Designing a minibinder against a YchJ family protein

The site on this YchJ family metal-binding protein from Gilvimarinus mixes aromatic rings and leucines with histidines and charged groups. A binder has to cover the nonpolar surface while leaving polar atoms either a partner or access to water. All structures and binding effects described here come from computation, not measurement.

Target sequence: MPLTAPINCPCGSGNATADCCGPLIFEGQSAPTAERLMRSRYTAHVVQAIDYLWQTWSVSSRNRTSKEAIDDWARSCHWLGLDILACEGGGADDDTGTVTFSARYQLGQQTHHHLEKSLFRRESGHWRYIDHCG

Starting binder, 94 residues: MTTLEQVFAAQARLRAELRATVRRYPELRRLAHSSELSLIQSVRVLMALFDEDPEIRREYQRFFSPEQLERMEAAYEELARLEDQVMAEWRANQ

Co-folded model of the target and the binder:
């Protein structure tokens, strides 16, 4: 785990990064659930782990984005926190699920809530982010 | 419609406005790609157009009609209000 990673996990789980998102982002562990993937992708935005964001994006959906666009977005926001509002499916034994969340951020002089219902699917045994679905 | 569904509908309207403009103006092709990315990218462009950065607003406003800009600004303000309401409702139920 990099020395520059926050000690408390940015995803708001209440755990240390080393016991939460860090192993997924930096140490090659697979997310066991869609919610854990969502938390890890938020943390990846905070720590600018762009390869992780790319690798956890659905292969079929990657054609509609680029690493450069993800990098630009991740660097342009000052992230303030994450709240998980709801999960539907996405458990360890599921193949699909949704996670509804609020990611707070500051852009320029204003604070915003990014609200999204995100769709996740298991691809070749690994949870991947597909796209928003709400 | 729940407040959250209203948020998602407002987001879809903002995304549709940006996508329509990008189809009309090939020099905005990078925004078409951005329109396929996430709502956050669309909101960034909208913020630049609506007085968060007047220089960026002047640069981009020529691609939008005054009527379109009015709709986008109204939708953005409504979206901000709805987002606050969703979070207030969620916190009240914790």
């Amino acid at each position: 785990m990099p020395l520059t990673a926050p000690i408390n996990c940015p995803c708001g789980s209440g755990n240390a990064t080393a016991d939460c998102c860090g192993p997924l982002i930096f140490e090659g562990q697979s997310a066991p659930t869609a919610e854990r993937l969502m938390r890890s992708r938020y943390t990846a935005h905070v720590v600018q782990a762009i390869d992780y964001l790319w690798q956890t994006w659905s292969v079929s959906s990657r054609n509609r984005t680029s690493k450069e666009a993800i990098d630009d977005w991740a660097r342009s926001c000052h992230w303030l926190g994450l709240d998980i509002l709801a999960c539907e499916g996405g458990g360890a034994d599921d193949d699909t699920g949704t996670v509804t969340f609020s990611a707070r951020y500051q852009l320029g002089q204003q604070t915003h809530h990014h609200l999204e219902k995100s769709l996740f699917r298991r691809e070749s045994g690994h949870w991947r982010y597909i796209d928003h679905c709400g | 419609m729940t407040t959250l569904e209203q948020v998602f509908a407002a987001q879809a309207r903002l995304r549709a406005e940006l996508r329509a403009t990008v189809r009309r103006y090939p020099e905005l092709r990078r925004l078409a790609h951005s329109s396929e990315l996430s709502l956050i990218q669309s909101v960034r462009v909208l913020m630049a157009l609506f007085d968060e950065d007047p220089e960026i607003r002047r640069e981009y406003q020529r691609f939008f009609s005054p009527e379109q800009l009015e709709r986008m600004e109204a939708a953005y303000e409504e979206l901000a209000r709805l987002e606050d309401q969703v979070m207030a409702e969620w916190r009240a139920n914790q």

Each candidate makes substitutions in the baseline, the best binder so far, which is initially the starting design.

What follows from R44F+V86F? Binder R44, in helix 3, grazes target D72, S76 and L107, while V86, in helix 5, rests on target L115.

Result: The pair is predicted to be neutral and is not kept. F44 lies against target S76 and L107, and F86 spans target L85 and L115. Binder M87 loses target D83 and L85, which may offset the gains.

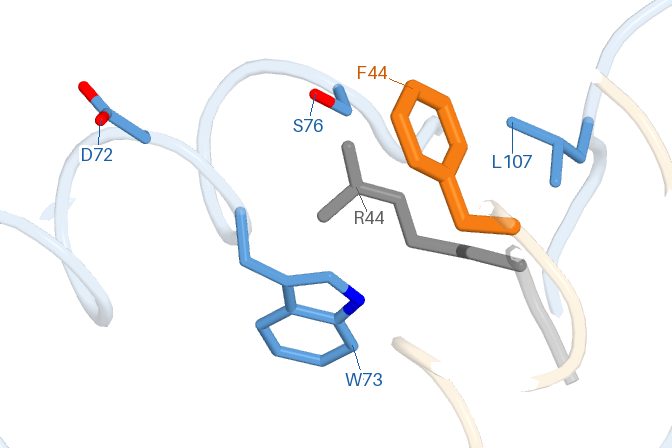
R44F near target D72, W73, S76 and L107, with the old side chain gray, the new one orange and target residues blue. Only one of the repeated predictions is pictured each time, with dashes for its possible hydrogen bonds; some don't hold up in repeat predictions, and the text doesn't count them.

Binder M47, in helix 3, lies against target L107 and H112. How does M47I fare?

Result: Predicted affinity holds level, and the baseline stays. The branched isoleucine finds no lasting contact, suggesting that the methionine's packing contributes little here.

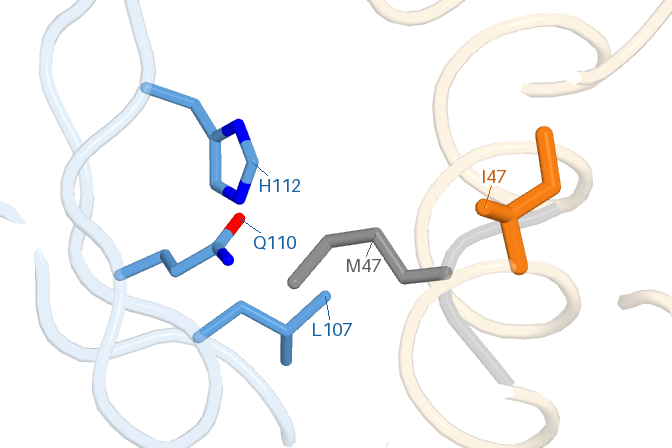
M47I beside target L107, Q110 and H112.

What does R91L do in helix 5, where the arginine only brushes target H113?

Result: It is predicted to be neutral and is set aside. Leucine has no stable target partner, so this position is probably peripheral.

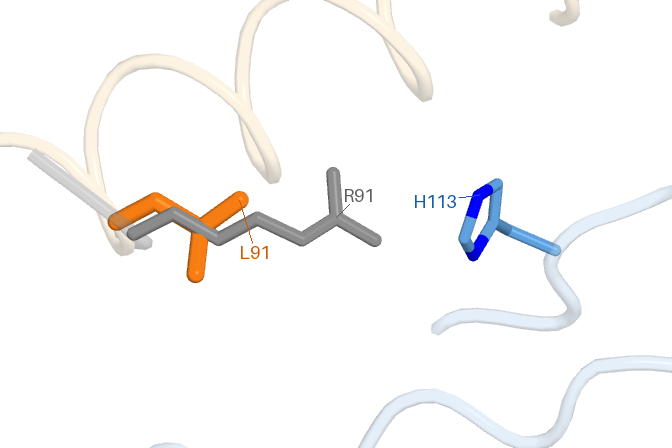
R91L with target H113.

Binder M47 touches target L107 and H112, and E83, in helix 5, meets target H113 and L115. What comes of M47L+E83D?

Result: Little change in binding is expected, and neither is retained. L47 only skims its partners, and the shorter aspartate keeps just target L115. New contacts, including binder L37 with target W73, may compensate.

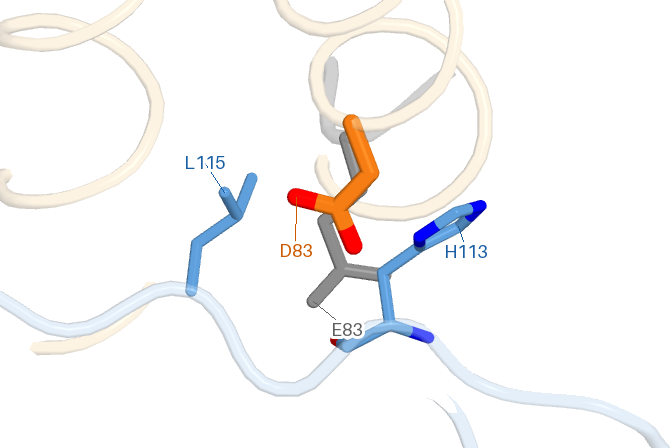
E83D beside target H113 and L115.

How does R15H affect helix 1, where the arginine leans on target H132?

Result: The candidate ties in the prediction, so R15 stays. The shorter histidine loses that contact, which appears dispensable.

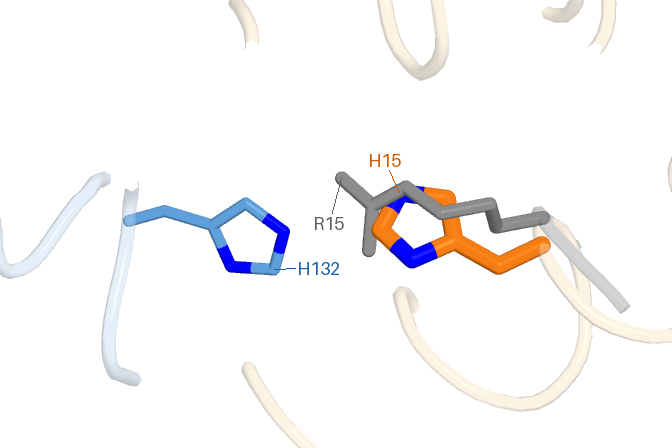
R15H with target H132.

Binder loop residue E36 lightly touches target R64. What happens when E36Q removes its charge?

Result: Predicted affinity is essentially unchanged, and E36 remains. Glutamine makes no persistent contact, and any attraction between the original charges seems to count for little.

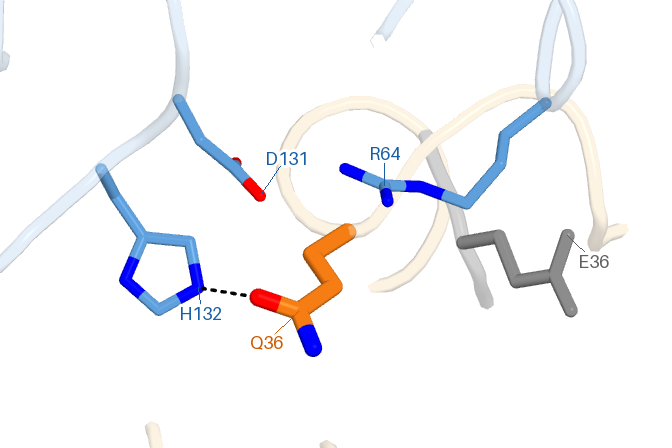
E36Q near target R64, D131 and H132.

What about R44Q, replacing the arginine that skims target D72, S76 and L107?

Result: This is expected neither to help nor to hurt, and is dropped. The binder repositions, leaving Q44 in faint contact with target Y105, H112 and H113. Position 44 apparently is no anchor in this baseline.

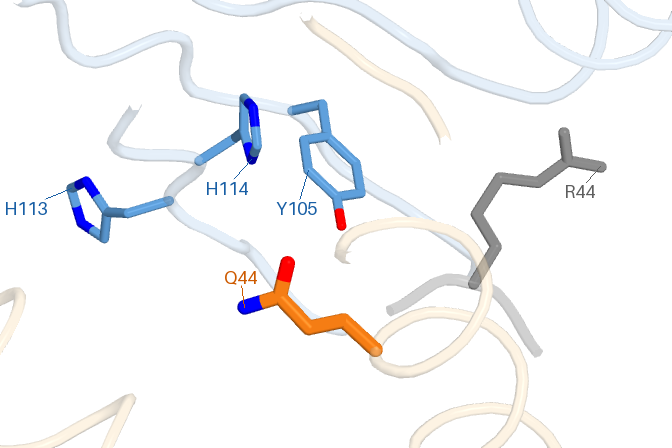
R44Q near target Y105, H113 and H114, with the old binder overlaid on the new pose.

Binder A88, in helix 5, has no regular target partner. Does A88E matter?

Result: The substitution is predicted to be neutral and is not adopted. Glutamate also finds no partner, probably remaining exposed to water.

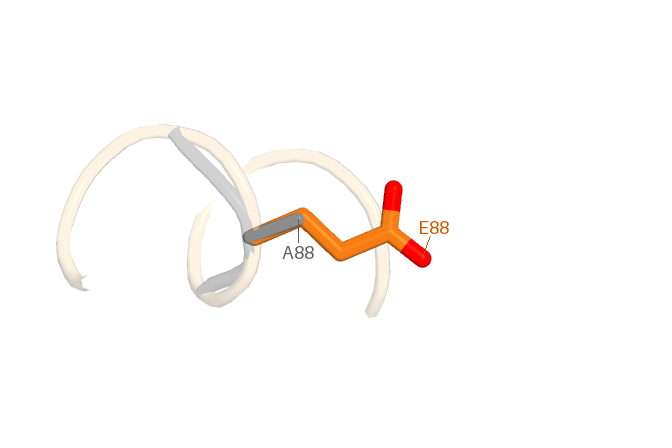
A88E, with no target residue close enough to draw.

Binder F8, in helix 1, sits against target E116, K117 and G134, and loop residue L37 meets target T65. How does F8Y+L37N compare?

Result: It comes out level in the prediction, leaving the baseline in place. Y8 retains only target G134, while N37 hydrogen-bonds to target E116. Lost packing and new polar contacts may cancel.

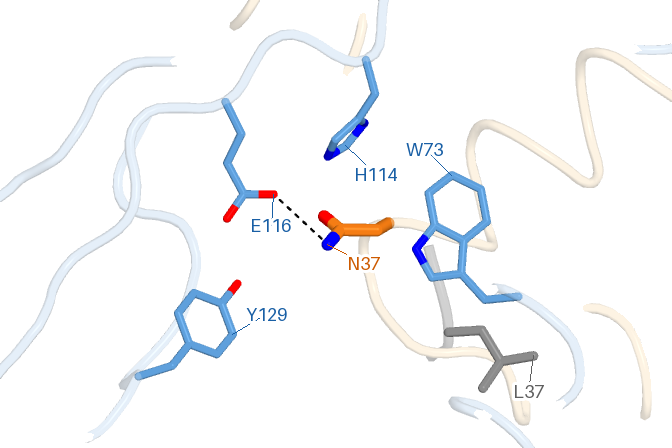
L37N near target W73, H114, E116 and Y129, with the old binder overlaid on the new pose.

In the binder's loops, H33 hydrogen-bonds to the backbone of target R64, and E52 to target Q110. What does H33T+E52Q bring?

Result: Predicted binding hardly moves, and neither is kept. The binder shifts and both bonds disappear, with T33 just grazing target R64, T65 and A69. Such bonds may earn little where water can replace them.

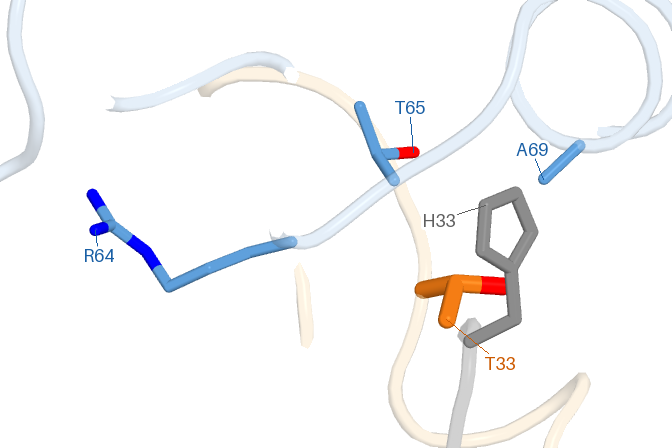
H33T near target R64, T65 and A69, with the old binder overlaid on the new pose.

Binder E36 brushes target R64, and Q41, in helix 3, brushes target A69 and W73. What is the effect of E36K+Q41N?

Result: The pair is predicted to be neutral, so the baseline stands. N41 settles against target W73, and K36 still grazes target R64, again suggesting little dependence on this charge.

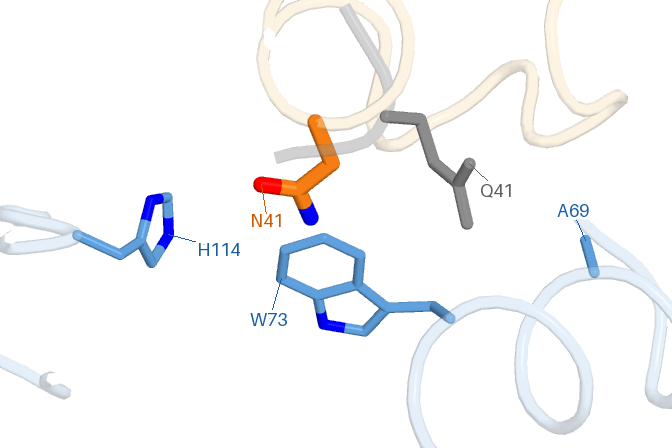
Q41N beside target A69, W73 and H114.

In helix 1, binder V7 rests on target L115, and binder Q11 hydrogen-bonds to that residue's backbone. How does V7I+Q11L fare?

Result: It is predicted to impair binding and is discarded. The binder moves, and both new side chains scarcely reach target L115. Leucine's side chain cannot hydrogen-bond, a plausible cause, although neither substitution is tested alone.

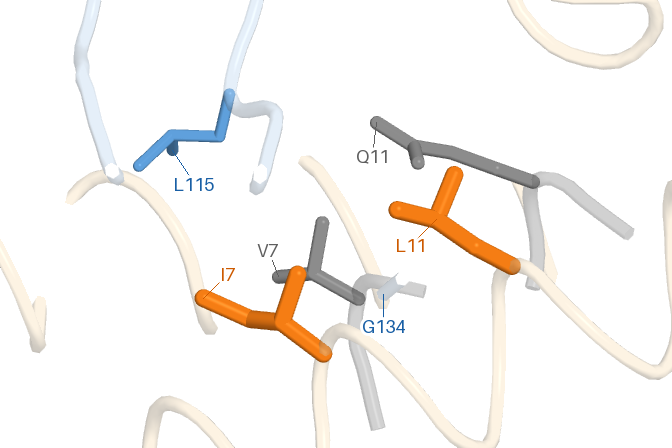
V7I+Q11L near target L115 and G134.

Binder I40, in helix 3, lies against target W73 and H114. What happens with the polar substitution I40Q?

Result: Predicted affinity rises, and this becomes the baseline. Q40 keeps target W73, and the binder shifts so that its L39 meets target H114, E116 and H132, while its R15 and Y76 lose packing. An amide may suit this partly polar patch better than isoleucine does, allowing the new seating.

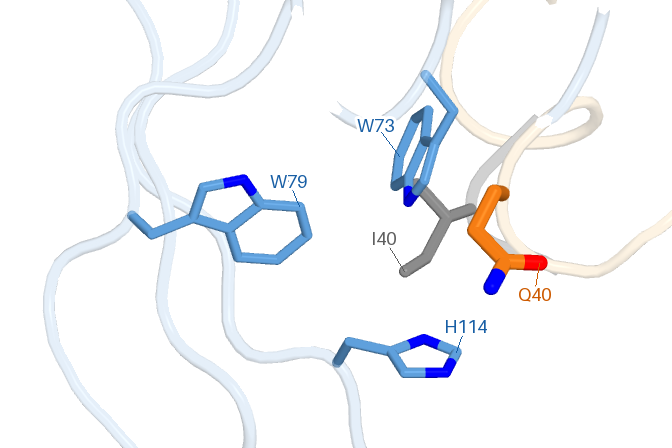
I40Q beside target W73, W79 and H114.

With Q40 in place, binder V43 in helix 3 grazes target Y105 and L107, and V86 touches target L115. What does V43A+V86F do?

Result: The pair is predicted to improve binding, and both join the baseline. A43 sits against target W73, F86 covers target L85 and L115, and binder H33 and S34 gain hydrogen bonds to target S66 and R64, respectively. Alanine may let the helix settle closer while phenylalanine covers more nonpolar surface. V86F also appears in the earlier neutral pair, but no candidate isolates either substitution.

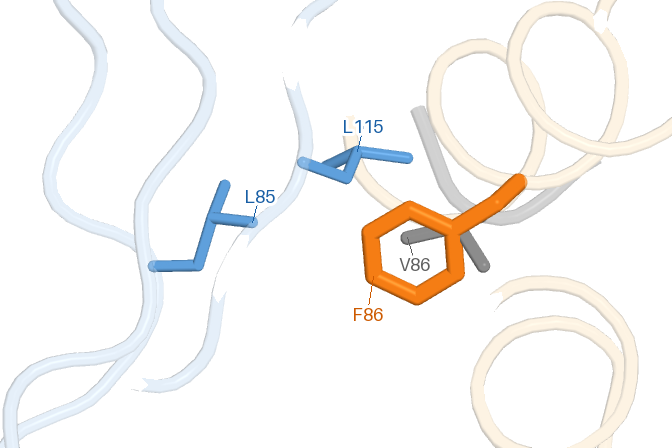
V86F beside target L85 and L115.

Binder L37 now skims target R64, while M87, in helix 5, contacts target L85, S102 and H113. How does L37M+M87F compare?

Result: Predicted affinity falls sharply, and the pair is rejected. In an altered pose, M37 reaches target M38, Y42, H45, F101 and A103, and F87 trades target L85 for L115. Binder H33 loses target S66, E68 and D72. Displacing the loop may cost more than the new packing returns, though either substitution could be responsible.

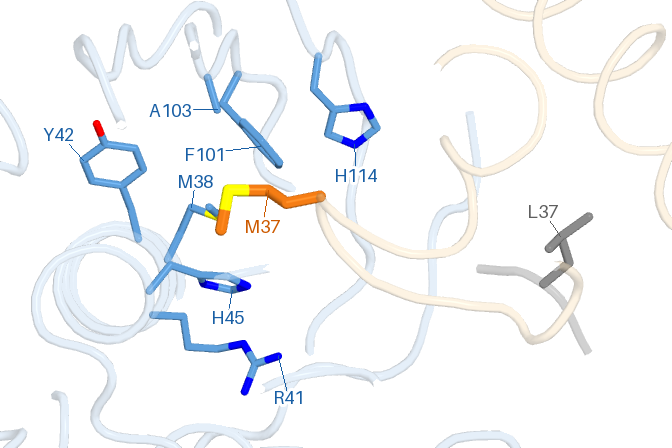
L37M among target M38, R41, Y42, H45, F101, A103 and H114, with the old binder overlaid on the new pose.

Binder A43 rests on target W73. What if A43G removes its methyl group?

Result: The candidate comes out behind in the prediction, so A43 stays. Glycine loses the contact, the binder shifts, and its H33 parts from target S66, E68 and D72. Lost packing and glycine's weak helix preference could both contribute.

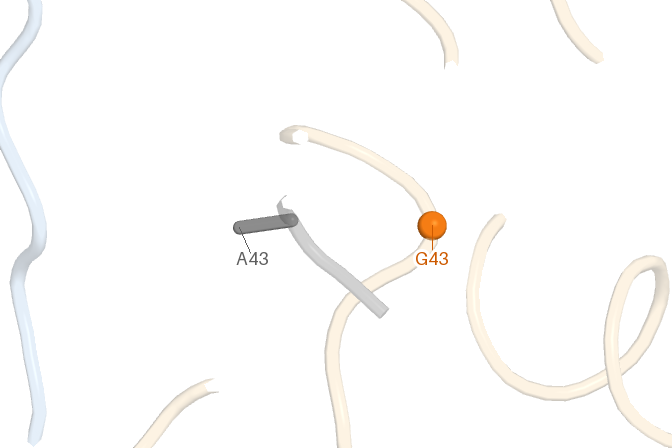
A43G, with the old binder overlaid on the new pose and no target residue close enough to draw.

Binder R15 now only brushes target H132, and E83 lies against target H113 and L115. What follows from R15Y+E83Q?

Result: No clear change in binding is predicted, and neither is carried forward. Y15 has no stable partner, while Q83 hydrogen-bonds to the backbone of target H113. Binder Q11 loses its bond to target L115, perhaps balancing that gain.

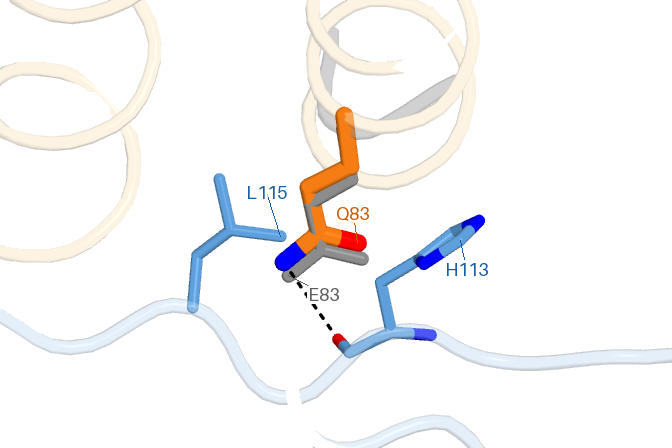
E83Q beside target H113 and L115.

What happens when A43F puts an aromatic ring where alanine meets target W73?

Result: It is predicted to be strongly deleterious and is not kept. F43 makes no lasting contact, and in the shifted pose binder H33 loses target S66, E68 and A69. The ring is probably too bulky for the space alanine occupies.

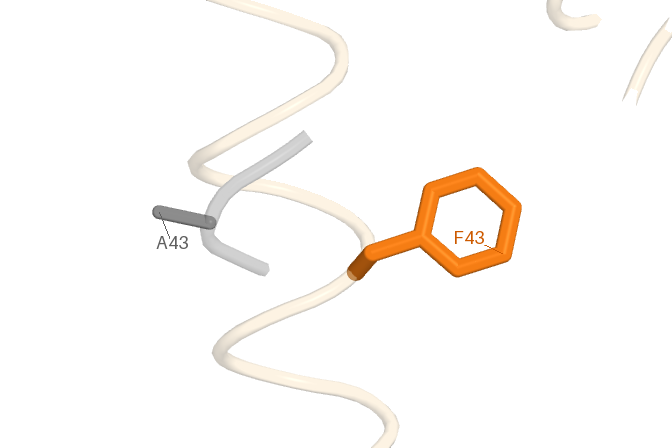
A43F, with the old binder overlaid on the new pose and no target residue close enough to draw.

The best design overall is I40Q+V43A+V86F, which has a confidently modelled interface and comes out far ahead of the start in the prediction.

Its sequence: MTTLEQVFAAQARLRAELRATVRRYPELRRLAHSSELSLQQSARVLMALFDEDPEIRREYQRFFSPEQLERMEAAYEELARLEDQFMAEWRANQ

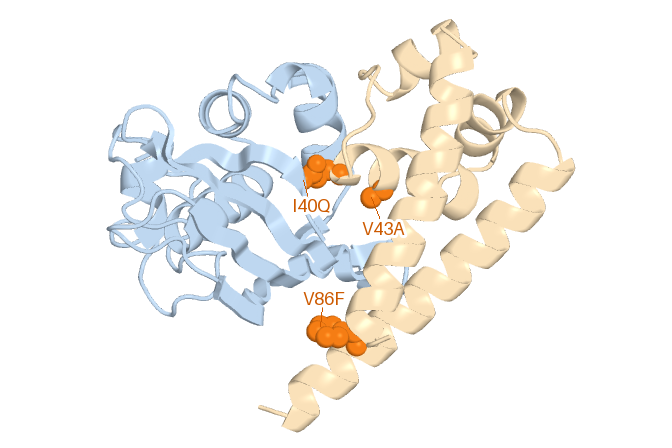
The whole final complex, with the target pale blue, the binder pale orange and the side chains of I40Q+V43A+V86F as orange spheres.

The predictions favor a binder with helix 3 seated against target W73. Position 40 suits glutamine, which in the best design touches that ring and hydrogen-bonds to target E116 and Y129, and position 43 suits a small alanine. Around them, binder L39 covers target H114, E116 and H132, binder R44 forms a salt bridge with target D72, and loop residues H33 and S34 hydrogen-bond to target S66 and R64.

They also favor nonpolar cover for target L85 and L115, supplied by binder V7, F86, M87 and W90, and probably a hydrogen-bonding side chain at position 11. They argue against glycine or phenylalanine at 43 and against the pairs V7I+Q11L and L37M+M87F, while the substitutions tried at 15, 88 and 91 make little difference. Extra contacts alone are not expected to help, especially when they come at the cost of the H33 loop's hold on the target.